# Mutations in a minibinder against 5-carboxymethyl-2-hydroxymuconate Delta-isomerase

The target is a bacterial 5-carboxymethyl-2-hydroxymuconate Delta-isomerase.

Target sequence: MPHCILEYSSNIIDQPDYRALLLTIHDTLMQSGQFELADIKSRVIRHEQFLIGDGNPALAFVTCTLQLLAGRSDAVKTALAEALQQRLVAAFPRSLAQLQCSITVQLCDIHRASYQRKVGSTTP

Starting binder sequence: QSLGISYPELARPLRDQLAAWREVLAEASEREGGEEMKRTASAAIPQILRSLAYYRRYYRRQARRQHQ

All structures and binding effects here are model predictions, and experiments might show something different.

## Step 1: Y to V at position 59

Binder Y59, in helix 2, has no stable contact with the target. Replacing it with V is expected to leave affinity about the same. V59 makes no stable contact either, and although contacts shift around the binder's N-terminal loop, the ring appears dispensable. The starting design remains the parent, on which the next mutation is made.

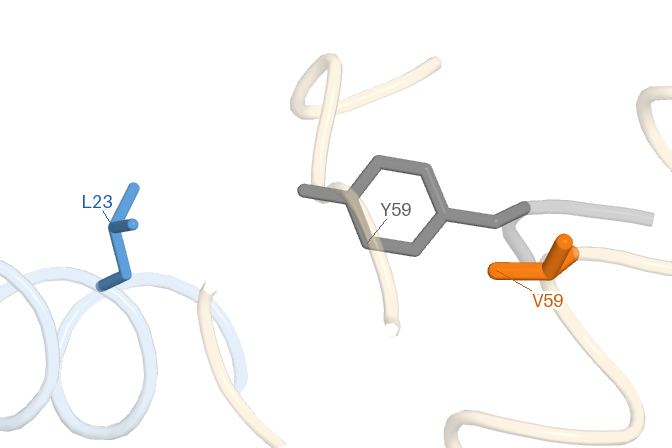
Y to V at position 59 near target L23, with the old side chain in gray, the new one in orange and target residues in blue. The close-ups each come from a single predicted structure, whose polar contacts are dashed; the text follows the consensus of the predictions, so the two can differ.

## Step 2: A to I at position 20

Binder A20, in helix 1, rests against target P93. No real change in affinity is expected from the larger I, and the parent stays. I20 reaches target R94 as well as P93, while elsewhere binder Y54 gains target Q31 and binder I5 loses target A20. These gains and losses may cancel.

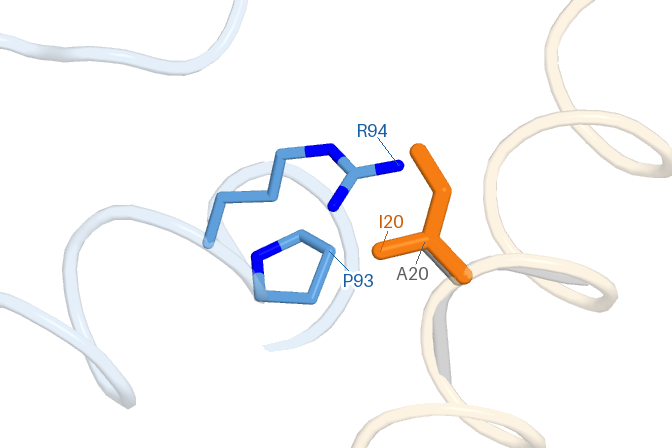
A to I at position 20, with target P93 and R94.

## Step 3: P to H at position 13

Binder P13, in helix 1, lies against target D17. The mutation to H is expected to enhance affinity, and this design becomes the parent. H13 packs against target A20 and L21 instead, and binder Q17 adds a contact with target A90. The ring probably covers this nonpolar patch better, and removing a proline may also steady the helix.

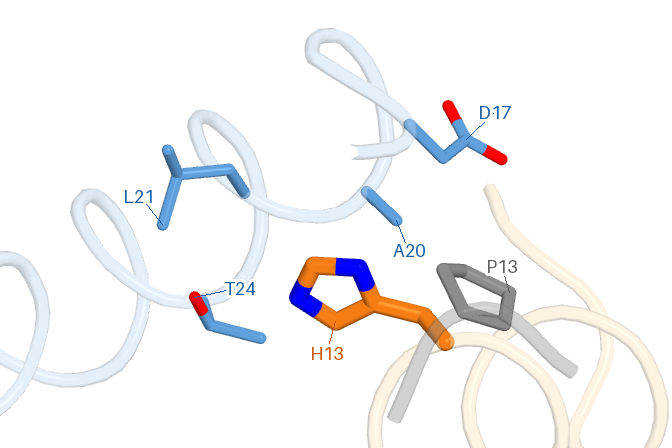
P to H at position 13, with target D17, A20, L21 and T24.

## Step 4: Y to H at position 54

In the parent, binder Y54 of helix 2 only grazes target D27 and Q31. With H here, expected affinity holds level, so the mutation is not kept. H54 hydrogen-bonds to both residues, but bonds at an exposed edge may gain little over those the same groups make with water.

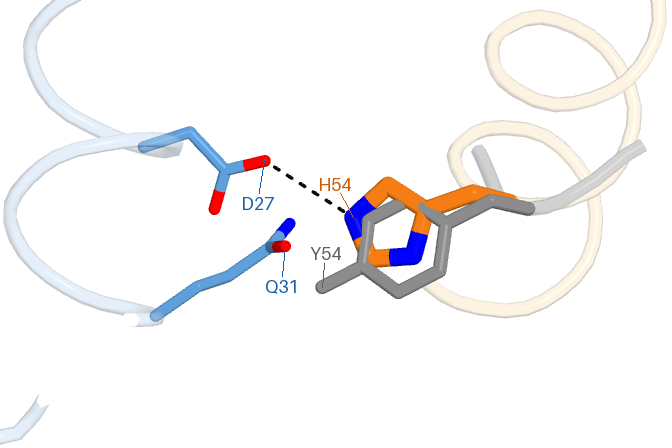
Y to H at position 54, with target D27 and Q31.

## Step 5: A to I at position 20, alongside H13

Binder A20 still touches target P93 in the parent carrying H13. This time the mutation is expected to reduce affinity, and A20 stays. I20 again meets target P93 and R94, and binder Y54 gains a hydrogen bond to target Q31. The contacts do not explain why a previously neutral mutation now carries a cost.

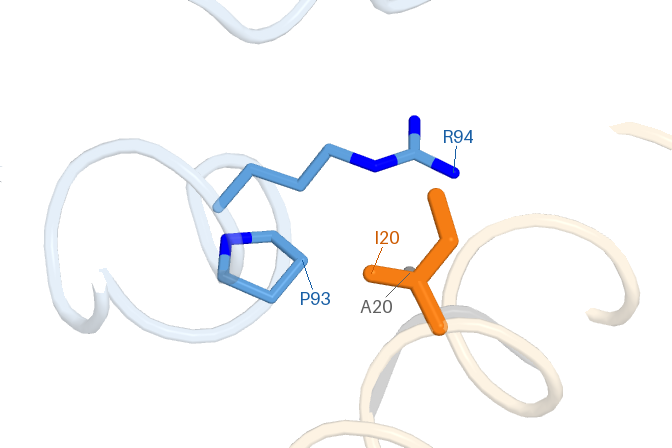
A to I at position 20 in the H13 parent, with target P93 and R94.

## Step 6: Q to M at position 47

Binder Q47, in helix 2, packs against target Q86. Expected affinity hardly moves with M, and the parent is retained. M47 touches the same residue and nothing new, which suggests that a more hydrophobic chain of similar reach is not enough here.

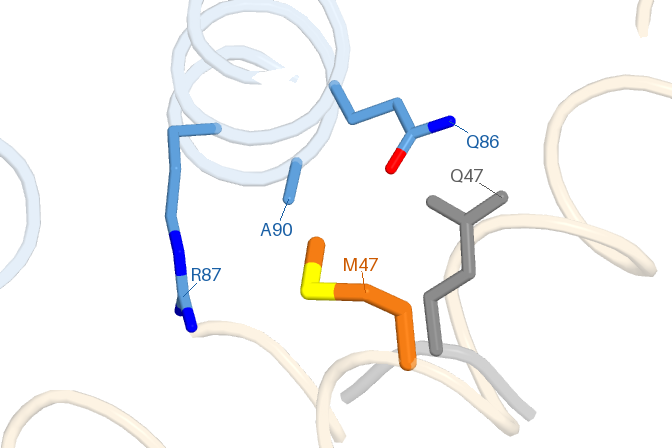
Q to M at position 47, with target Q86, R87 and A90.

## Step 7: I to F at position 5

Binder I5, in the N-terminal loop, sits on target A20 and L23. The mutation is expected to be neutral for affinity and is set aside. F5 keeps these contacts and adds target R19, while binder L3 and L10 settle against target L23. The patch seems to accept either hydrophobic shape.

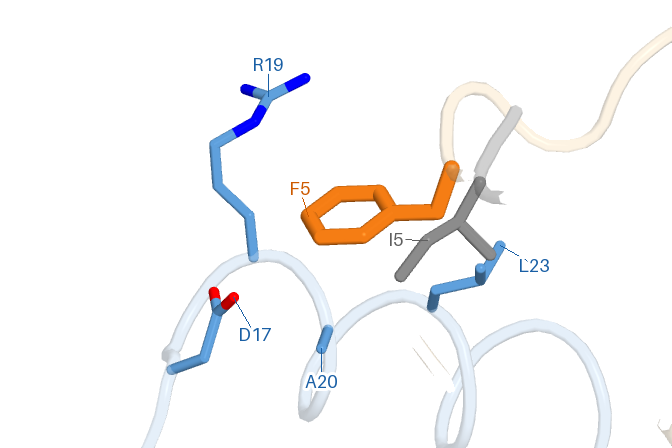
I to F at position 5, with target D17, R19, A20 and L23.

## Step 8: S to D at position 51

Binder S51, in helix 2, hydrogen-bonds to target R87. D is expected to give much the same affinity, so S51 remains. D51 forms a salt bridge with R87, but the cost of stripping water from the charges may offset their attraction. Binder H13 also gains target D17, while binder Q17 loses target A90.

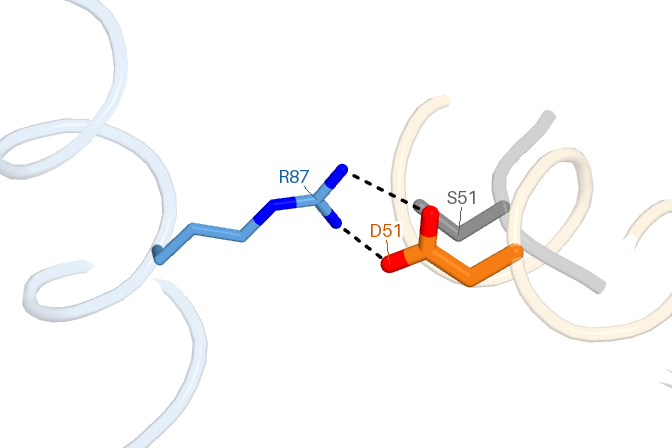
S to D at position 51, with target R87.

## Step 9: W to T at position 21

Binder W21, in helix 1, packs against target V89, A90, P93 and L96 and hydrogen-bonds to the backbone of A90. A large reduction in affinity is expected with T, and the parent keeps W21. T21 merely brushes A90 and P93, and binder A20 loses its contact with P93. The short side chain probably cannot replace the indole, which both covers this nonpolar surface and donates a hydrogen bond.

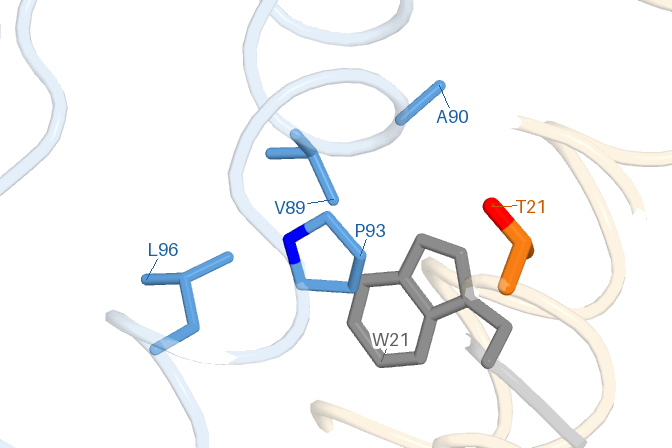
W to T at position 21, with target V89, A90, P93 and L96.

## Step 10: L to R at position 14

Binder L14, in helix 1, makes no lasting contact with the target. The mutation to R is expected to reduce affinity sharply and is discarded. R14 hydrogen-bonds to target T24, but binder H13 leaves target L21 and picks up P16 and D17, and binder Q17 loses target A90 and A91. The long, charged side chain likely displaces helix 1, costing more than the new bond returns.

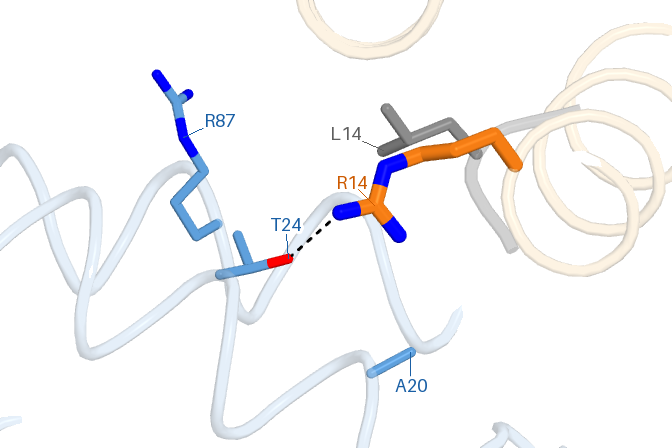
L to R at position 14, with target A20, T24 and R87.

## Step 11: E to Q at position 9

Binder E9, early in helix 1, has no consistent partner on the target. Removing its charge is expected to make little difference to affinity, and the parent stands. Q9 hydrogen-bonds to target D17, but this peripheral bond is probably too exposed to count for much.

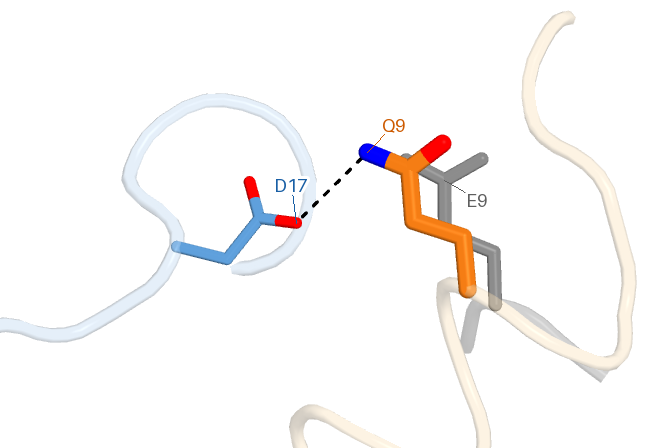
E to Q at position 9, with target D17.

## Step 12: Q to F at position 47

Binder Q47 still packs only against target Q86. F at this position is expected to enhance affinity, and the new parent carries both H13 and F47. The ring lies across target Q86, R87 and A90, and binder Y54 gains a hydrogen bond to target D27. Since M was neutral here, the benefit probably comes from the broad, flat ring covering more of the target helix, beyond hydrophobicity alone.

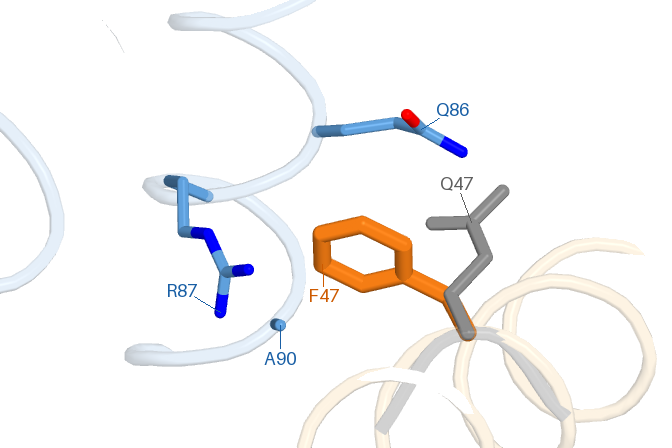
Q to F at position 47, with target Q86, R87 and A90.

## Step 13: Q to A at position 66

Binder Q66, near the end of helix 2, holds no contact with the target. Expected affinity is essentially unchanged with A, which is not carried forward. A66 is also out of reach, so the position likely has little say in binding.

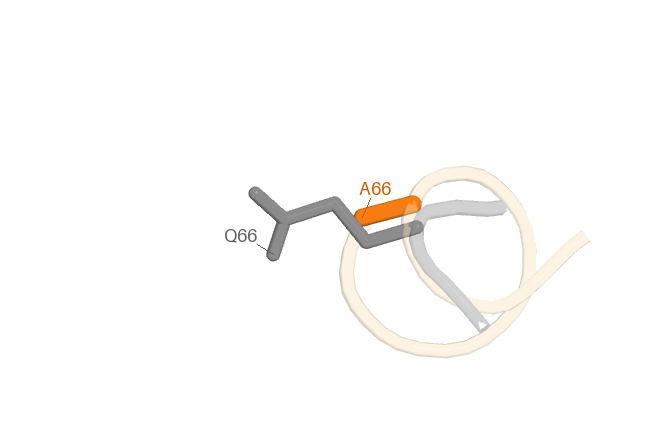
Q to A at position 66, with no target residue close enough to draw.

## Step 14: T to I at position 40

Binder T40, in helix 2, skims target V89. The mutation is expected neither to enhance nor to reduce affinity, and T40 stays. I40 touches V89 just as lightly, so it probably buries little extra surface. The hydrogen bond from binder Y54 to target D27 disappears at no evident cost.

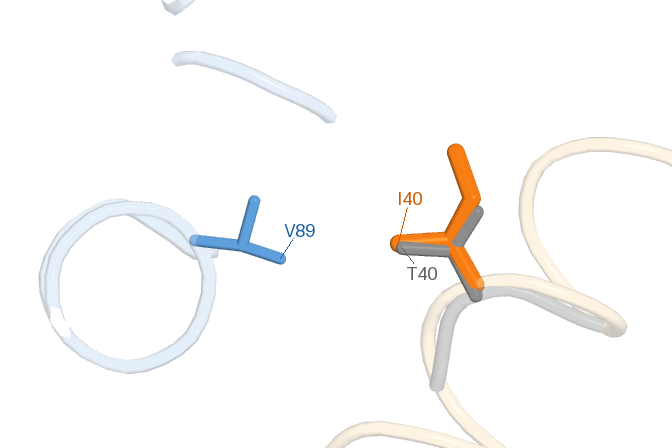
T to I at position 40, with target V89.

## Step 15: R to E at position 65

Binder R65, late in helix 2, does not engage the target. Reversing its charge is expected to leave affinity where it is, and the parent is unchanged. E65 finds no partner either, so charge here seems unimportant. Binder Y54 again loses its bond to target D27, which suggests that this bond is marginal.

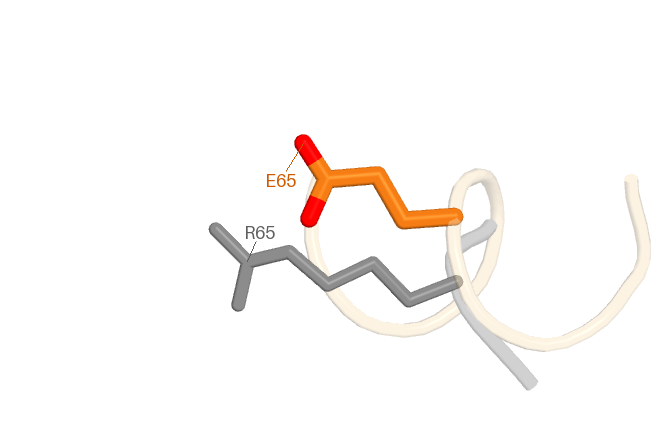
R to E at position 65, with no target residue close enough to draw.

## Step 16: I to R at position 48

Binder I48, in helix 2, packs against target A90. R is expected to reduce affinity greatly, and the parent keeps I48. The variant has no reliably predicted binding position, so its contacts cannot be described. One plausible reason is that a long, charged side chain fits poorly in the nonpolar packing around A90, close to the positive target R87.

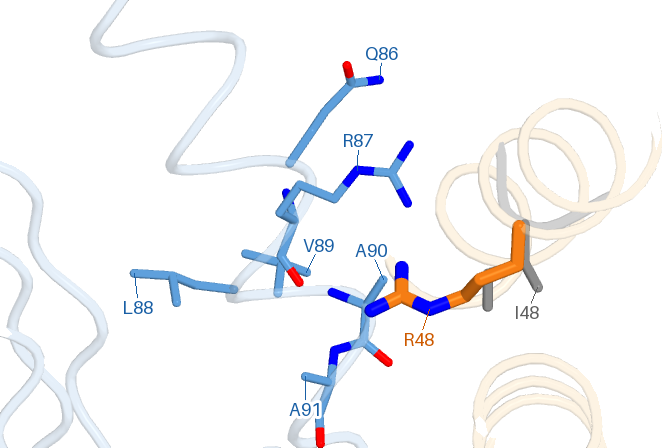
I to R at position 48, laid onto the parent's pose, with target Q86, R87, L88, V89, A90 and A91.

## The final design

The best design combines P to H at position 13 with Q to F at position 47. Together they are expected to enhance affinity greatly over the starting design, and the interface is predicted with confidence.

Final binder sequence: QSLGISYPELARHLRDQLAAWREVLAEASEREGGEEMKRTASAAIPFILRSLAYYRRYYRRQARRQHQ

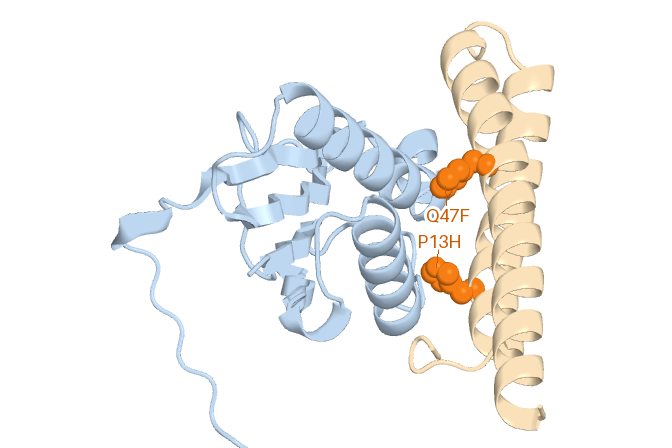
The final complex, with the target in pale blue, the binder in pale orange and the side chains that differ from the start as orange spheres.

## What this target wants from a binder

The predictions favor close, largely nonpolar packing on two stretches of the target. The first runs from target Q86 to A97 and centers on A90. It suits a large aromatic that can donate a hydrogen bond at binder position 21, a flat ring at 47 and a hydrophobic side chain at 48, with a small residue the safer choice at 20. Binder Q17, V24 and M37 add packing, and binder E23 forms a salt bridge with target R94, though none of these is tested by mutation.

The second stretch runs from target R19 to D27. Here the predictions favor H over P at binder position 13, against target A20 and L21, and accept I or F at position 5. The backbone of binder G4 hydrogen-bonds to target R19, and binder Y55 meets target T24 and D27.

The alternative polar contacts at binder positions 9, 51 and 54 bring no expected gain, and positions 40, 59, 65 and 66 tolerate the mutations tried. The predictions argue against shrinking binder W21, placing I at position 20 alongside H13, and putting R at position 48 or 14, even though L14 itself makes no lasting contact with the target.